The target is carboxymuconolactone decarboxylase.

Target sequence: MTDTRNSDPGRDARGLEAARQLYRQRLDEIAPALAQMTDDVLFGGLWERPQLSKRDRSLITCTALVALGATEQMATHFPRALENGVTREELVEMITHMAYYSGWPSAVSAAMRAWEILARE

Starting antibody Fv, with each chain numbered sequentially: VH: QVQLVQSGAEVKKPGASVKVSCKAFGYKRKGAKDHWVRQAPGQGLEWVGWILMIDGYTRYAQKFQGRVTMTRDTSISTAYMELSRLRSDDTAVYYCARVVPSYFEYPRIYWGQGTMVTVSS VL: DIQMTQSPSSVSASVGDRVTIACQASQSIVSHLNWYQQRPGKAPQLLIYKASNLESGVPSRFSGSGSGTDFTLTINSLQPEDFATYYCQQDFDDTWTFGGGTKLEIK

Structure prediction before any mutation:
């Protein structure tokens, strides 16, 4: 079956997983300690602490990425926010909000990045 | 090559306590969340709680609150679950399951072999 | 708490059949739904993670679908080794909730 469905999570998730594995491979080569701490301390520690839900952690993280202009990391964190229960509408509203707090160009860049990322599903 | 090995079967009287251990072999990472799940004979799977290996934070299912204590010893990559004031309906196989969160890939889950705990008068 | 309702509780089927098992969450869990196979006397084994992703080493006759509250496990062309009990499990709210299980029996 040629899968033309826009929302086939199996194929999208497999493609995302492959891209993440390549990123991990490259990070392991150049900065192995950072790669290890990202998994063990950040995601295996901080993100698992119960004081904030994963939804709230995602929204906070995405907000910081907009403020920093870290558009590369948005490719990972915008989909993760949706997985953690932030709605698309909430994500877009956060970007709009941040135009007033982190600057208009930063928010517009995040909006364009969100369009690229979320159009994939 | 990661293997979770649990302590051996236990026979206990009502009112006693039991402490089950779960040791990871071949596991080099420090980040993990160890879940405990039980299964009474002929019954389904029941979540007991988890412990975060890095920080020792815990979360318990409401049913076990006040009777279960989870601890860990990170130097030997071992998690413990202690259940107190045992009743006959605590008779079950107790499983540990290690979830390894990751920024780069979907979390892996490793299961122990199970520990039979029998509570009989 | 998120409750998981799994149906049917048992299924009898023949080798080569298609079997479907349903799981419903009491609230949206987005795609945080895993499927497990458990053989008698063994620990559960992950089949499908995040609703539709096949775990490494799992045969392609297994597939998962759904999002939000309604999820389905499908086994195409049932094999004798598929005789087991199947559980859905949510992991959305930092807790785990299992469905009641579906025992798959070979006719």
């Amino acid at each position: 079956m040629t899968d033309t469905r826009n929302s086939d999570p199996g194929r999208d998730a497999r493609g995302l997983e492959a891209a993440r594995q390549l990123y991990r491979q490259r990070l392991d080569e150049i900065a192995p300690a950072l790669a290890q701490m990202t998994d063990d301390v950040l995601f295996g520690g901080l993100w698992e602490r119960p004081q904030l839900s994963k939804r709230d952690r995602s929204l906070i993280t995405c907000t910081a990425l907009v403020a920093l202009g870290a558009t590369e990391q948005m490719a990972t964190h915008f989909p993760r926010a949706l997985e953690n229960g932030v709605t698309r509408e909430e994500l877009v509203e956060m970007i709009t909000h941040m135009a007033y707090y982190s600057g208009w160009p930063s928010a517009v860049s995040a909006a364009m990045r969100a369009w690229e990322i979320l159009a994939r599903e | 090559q990661v293997q979770l090995v649990q302590s051996g079967a236990e026979v206990k009287k009502p009112g006693a306590s039991v402490k089950v251990s779960c040791k990871a072999f071949g596991y080099k990472r420090k980040g993990a969340k160890d879940h405990w799940v039980r299964q009474a004979p002929g019954q389904g799977l029941e979540w007991v709680g988890w412990i975060l290996m890095i920080d020792g934070y815990t979360r318990y299912a409401q049913k076990f609150q006040g009777r279960v204590t989870m601890t860990r010893d990170t130097s030997i990559s071992t998690a413990y679950m202690e259940l107190s004031r045992l009743r006959s309906d605590d008779t079950a196989v107790y499983y540990c399951a290690r979830v390894v969160p990751s920024y780069f890939e979907y979390p892996r889950i490793y299961w122990g072999q199970g520990t039979m705990v029998t509570v009989s008068s | 708490d998120i409750q998981m309702t799994q149906s049917p509780s048992s299924v009898s089927a023949s080798v080569g059949d298609r079997v479907t098992i349903a799981c419903q969450a009491s609230q949206s869990i987005v795609s945080h739904l895993n499927w497990y196979q458990q053989r008698p006397g063994k620990a559960p084994q992950l089949l499908i993670y995040k609703a539709s992703n096949l775990e490494s080493g799992v045969p392609s006759r297994f597939s998962g679908s759904g999002s939000g509250t309604d999820f389905t496990l499908t086994i195409n062309s049932l094999q004798p080794e598929d005789f087991a009990t199947y559980y859905c499990q949510q992991d959305f709210d930092d807790t785990w909730t299992f469905g009641g299980g579906t025992k798959l029996e070979i006719k």

All structures and outcomes here are computed predictions, not measurements.

## Round 1: heavy I54T/E105R

Does heavy I54T/E105R strengthen the antibody's hold on the target?

Result: Yes, predicted binding strengthens, and this variant becomes the parent.

In CDR-H3, heavy R105 packs against target Q21, which the glutamate only grazed. In CDR-H2, position 54 stays at the fringe of the interface. Arginine may suit this rather acidic site better than glutamate, though neither substitution is tested alone.

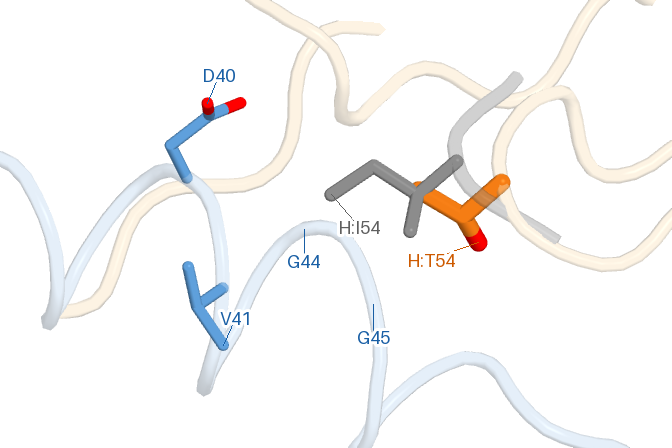
Heavy I54T beside target D40, G44 and G45, with the old side chain gray, the new one orange and target residues blue. These views use one predicted model apiece and draw its polar contacts as dashes; a bond that most other predictions lack is treated as absent in the text.

## Round 2: heavy K30L/T54V

Does heavy K30L/T54V help or harm binding?

Result: It harms predicted binding, so the parent stays.

In CDR-H1, heavy positions 30 and 31 both lose backbone hydrogen bonds to target D40, while heavy V54 merely brushes target G44. The looser hold on D40 is a plausible cause.

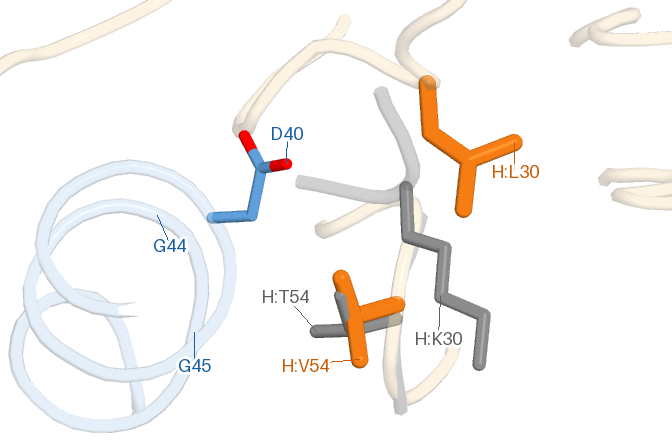
Heavy K30L/T54V with target D40, G44 and G45.

## Round 3: heavy L52Y/S102R

What affinity change is expected for heavy L52Y/S102R?

Result: A large predicted decrease.

In the parent, heavy L52 rests against target E48 and R49, and heavy S102 hydrogen-bonds to target D39. Larger side chains may crowd these spots, but the variant cannot be placed reliably on the target, so its contacts are unknown.

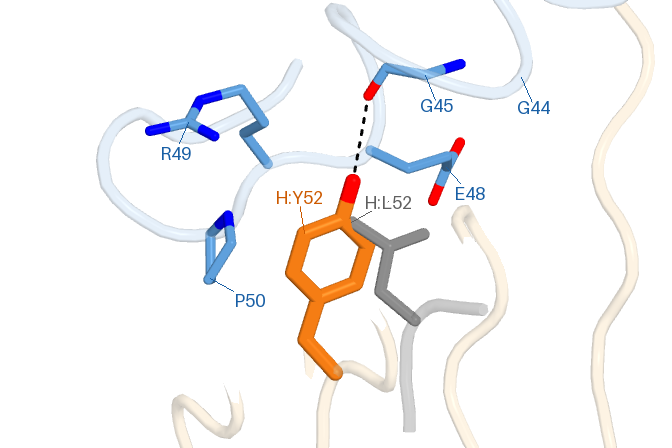
Heavy L52Y with target G45, E48 and R49.

## Round 4: heavy A32V/Y57R

How does heavy A32V/Y57R affect affinity?

Result: Computed affinity falls sharply.

The parent's heavy A32 skims target G44, while heavy Y57 lies along target R49, P50 and Q51, hydrogen-bonding to the last. Arginine would replace that ring with a positive charge near R49. This may be unfavorable, but no trustworthy complex emerges to confirm it.

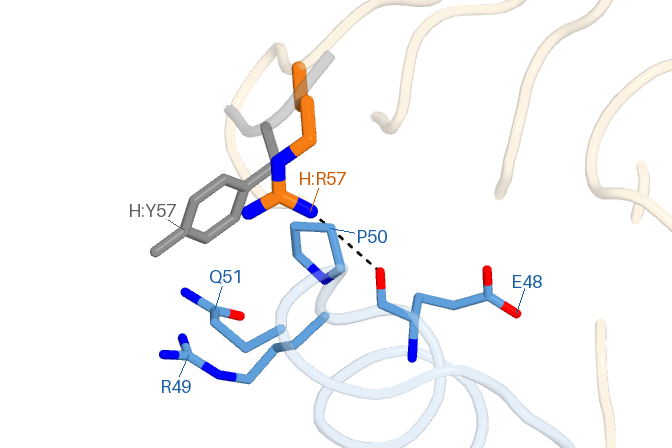
Heavy Y57R with target R49, P50 and Q51.

## Round 5: heavy G31R/P101A/F104W

Would swapping the parent for heavy G31R/P101A/F104W improve our hit?

Result: No, it is predicted to be a lateral change, and the parent stays.

Heavy R31 trades a backbone hydrogen bond for salt bridges to target D39 and D40. Meanwhile, heavy A101 loses proline's packing against target G44 and E48, and heavy W104 keeps most of phenylalanine's contacts. Gains and losses may cancel.

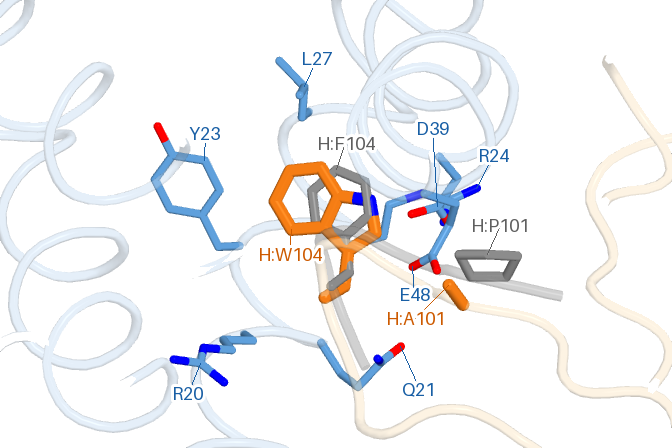
Heavy P101A/F104W with target Y23, R24, L27 and E48.

## Round 6: heavy K30D/G31N, light S52F

Does heavy K30D/G31N with light S52F tighten the antibody's grip?

Result: No, modelled binding gets weaker.

Heavy N31 still hydrogen-bonds to target D40, but heavy D30 loses lasting contact, perhaps because aspartate is repelled by target D39 and D40. Light F52, in CDR-L2, remains as peripheral as the serine it replaces.

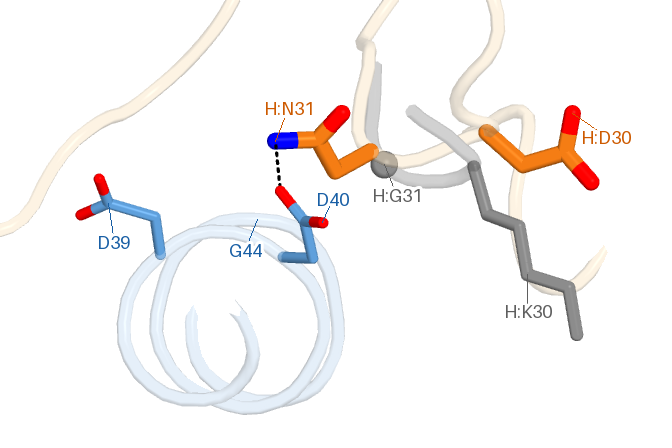
Heavy K30D/G31N with target D39, D40 and G44.

## Round 7: heavy K33W/P101K

Put plainly, does heavy K33W/P101K help or harm?

Result: It harms predicted binding badly.

Both original residues pack against target E48, and heavy K33 also forms a salt bridge with it, which tryptophan cannot do. Disrupting this cluster could explain the drop, although the variant's binding position is too uncertain to inspect.

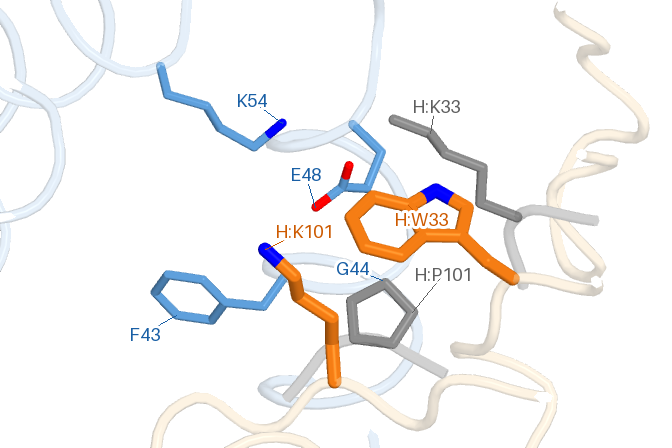
Heavy K33W/P101K with target F43, G44, E48 and K54.

## Round 8: heavy T54R, light H32N

What should happen to affinity with heavy T54R and light H32N?

Result: An increase is predicted, and both substitutions carry forward.

Where threonine hardly reached the target, heavy R54 forms a salt bridge with target D40 and packs against V41. In CDR-L1, light N32 preserves histidine's hydrogen bond to the target E83 backbone, though light K50 loses its salt bridge to E83. Arginine's reach and charge offer a likely explanation, but the gain belongs to the pair.

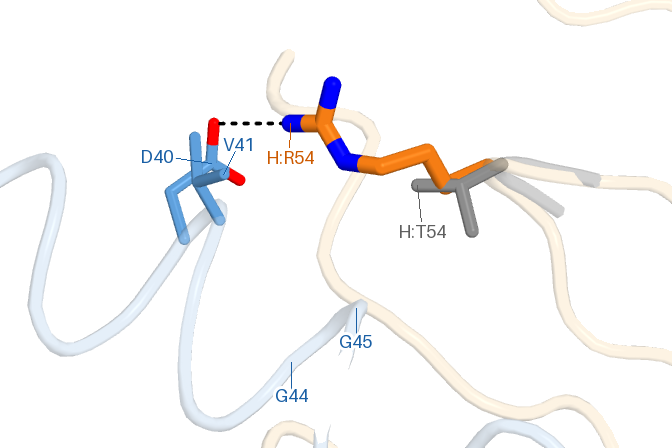
Heavy T54R with target D40 and V41.

## Round 9: heavy G31A/R105G

What effect does heavy G31A/R105G have on affinity?

Result: Predicted affinity decreases.

Heavy A31 packs against target D40 and G44, but the backbone hydrogen bonds from heavy positions 30 and 31 to D40 disappear. Heavy position 105 only grazes target E17 either way. The lost bonds may matter, as may a floppier, less positive CDR-H3.

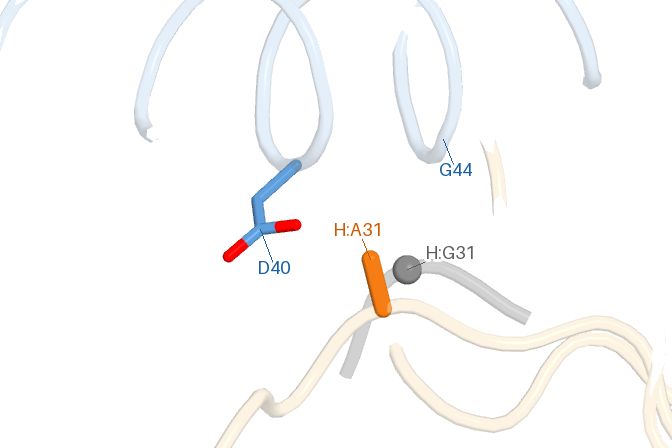
Heavy G31A with target D40 and G44.

## Round 10: heavy R54I/D55V/P101S

Would heavy R54I/D55V/P101S improve on the parent?

Result: No, the prediction is a major setback.

Heavy I54 still touches target V41 but cannot pair with D40, and heavy V55 gives up the salt bridge to target R49. Heavy S101 retains packing against target F43 but not G44 or E48. New salt bridges from heavy R29 to target D39 and D40 apparently cannot compensate.

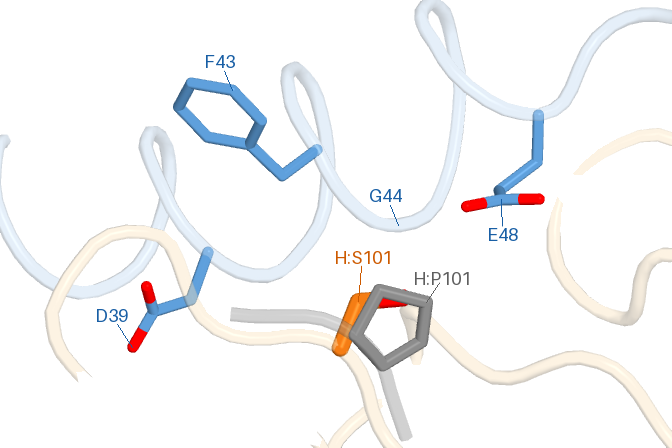
Heavy P101S with target F43, G44 and E48.

## Round 11: heavy P101V/S102R, light F92H

Does heavy P101V/S102R with light F92H strengthen binding?

Result: No, computed binding gets much weaker.

Heavy V101 loses contact with target E48. Heavy R102 drops serine's hydrogen bond to target D39 and forms no salt bridge, despite the opposite charges. In CDR-L3, light H92 only skims target N84 and G85, where phenylalanine packed. Any of these losses could contribute.

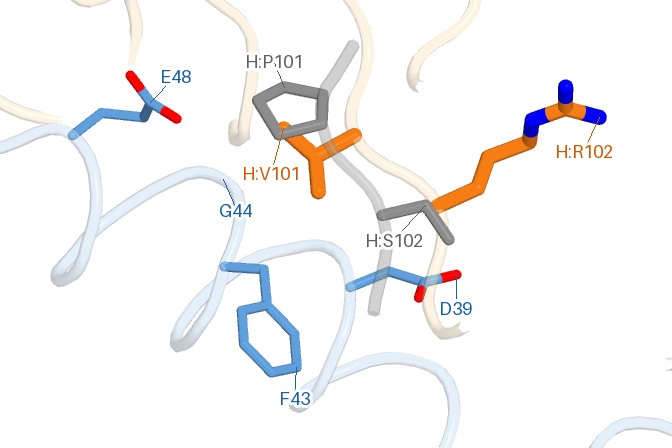
Heavy P101V/S102R with target D39, F43, G44 and E48.

## Round 12: heavy R29S/F104Y

Is heavy R29S/F104Y a help or a harm?

Result: Neither, really, in the prediction, so the parent stays.

Heavy S29 hydrogen-bonds to target D40, whereas arginine bonded to Q36. Heavy Y104 stays against target Y23, R24 and L27, exchanging T38 and D39 for R20. These look like even trades.

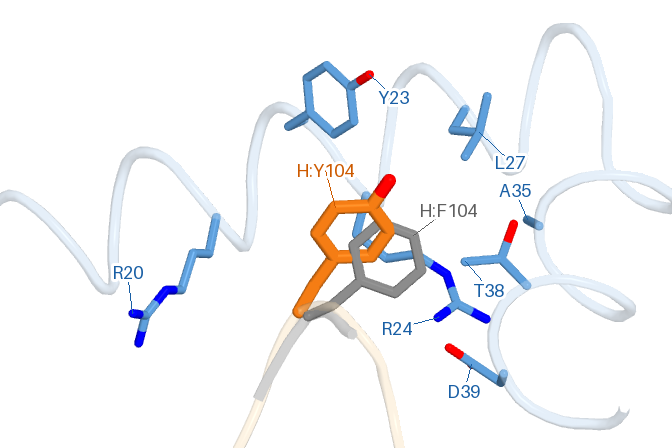
Heavy F104Y with target R20, Y23, R24 and L27.

## Round 13: heavy K30L/S102G/Y106P

Which way is affinity expected to move with heavy K30L/S102G/Y106P?

Result: Predicted affinity increases, making this the new parent.

The substituted residues' own contacts do not explain it. Heavy L30 and G102 lose hydrogen bonds to target D40 and D39 respectively, and heavy position 106 has no lasting contact before or after.

Their neighbors shift, however. Heavy F104 gains a backbone hydrogen bond to target D39. Heavy Y103 gains a hydrogen bond to target T76 and packing against R24, while releasing T38, H77 and R80. Glycine permits unusual backbone angles and proline restricts them, so together they may reshape CDR-H3.

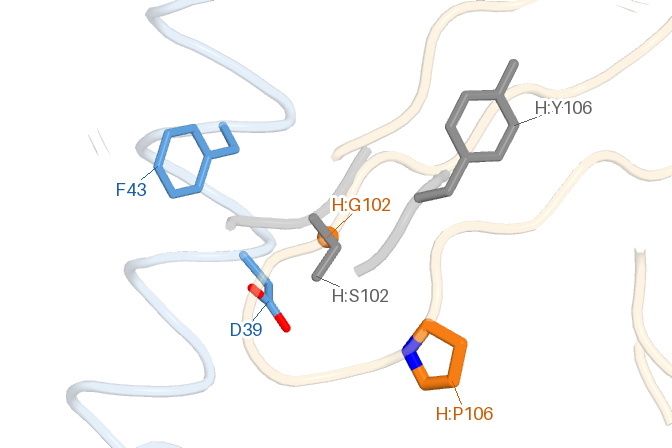
Heavy S102G/Y106P with target D39 and F43.

## Round 14: heavy G31N/L52Y/F104Y

What does heavy G31N/L52Y/F104Y do to affinity?

Result: Modelled affinity drops steeply, and the parent stays.

Heavy N31 loses the backbone hydrogen bond to target D40. Heavy Y52 bonds to the target G45 backbone but leaves E48, and heavy R54 lets go of target D40 and V41. Since heavy Y104 retains most contacts, the trouble probably lies in CDR-H1 and CDR-H2.

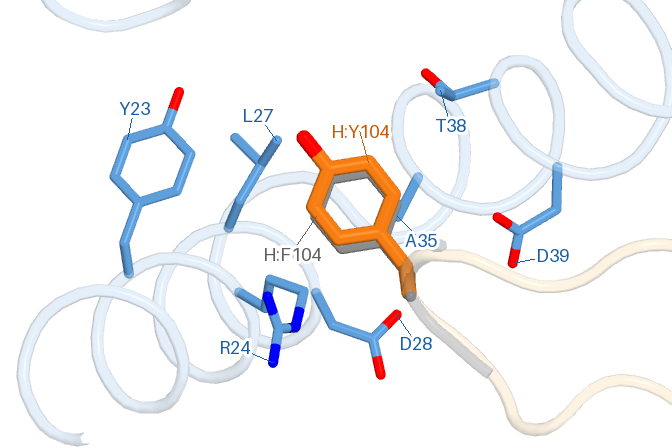
Heavy F104Y with target R24, L27, A35, T38 and D39.

## What this target wants

The best design comes from round 13 and is predicted to bind far better than the start. It carries heavy K30L/I54R/S102G/E105R/Y106P and light H32N.

Final sequence: VH: QVQLVQSGAEVKKPGASVKVSCKAFGYKRLGAKDHWVRQAPGQGLEWVGWILMRDGYTRYAQKFQGRVTMTRDTSISTAYMELSRLRSDDTAVYYCARVVPGYFRPPRIYWGQGTMVTVSS VL: DIQMTQSPSSVSASVGDRVTIACQASQSIVSNLNWYQQRPGKAPQLLIYKASNLESGVPSRFSGSGSGTDFTLTINSLQPEDFATYYCQQDFDDTWTFGGGTKLEIK

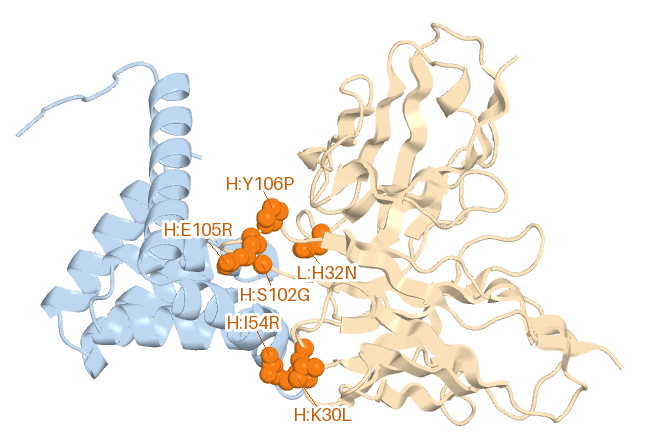
The final complex, with the target pale blue, the binder pale orange and side chains that differ from the start as orange spheres.

The predictions favor positive charges and hydrogen-bond donors facing the target's acidic helices. Heavy R54 and the G31 backbone hold target D40, heavy K33 pairs with target E48, and heavy R105 pairs with target D28. The CDR-H3 backbone binds target D39, perhaps aided by heavy G102 and P106. Basic spots take acidic partners: heavy D55 for target R49, and light D94 for target K54.

For packing, they favor aromatics at heavy 57, 103 and 104, with some apparent freedom of ring type at 104, alongside compact heavy L52 and P101. Light N32, K50 and F92 cover target E83 through G85.

They disfavor variants that carry heavy L52Y or S102R, strip the salt bridges at heavy 33, 54 and 55, or loosen the hold on target D40. Every substitution arrives with others, so these preferences remain inferences.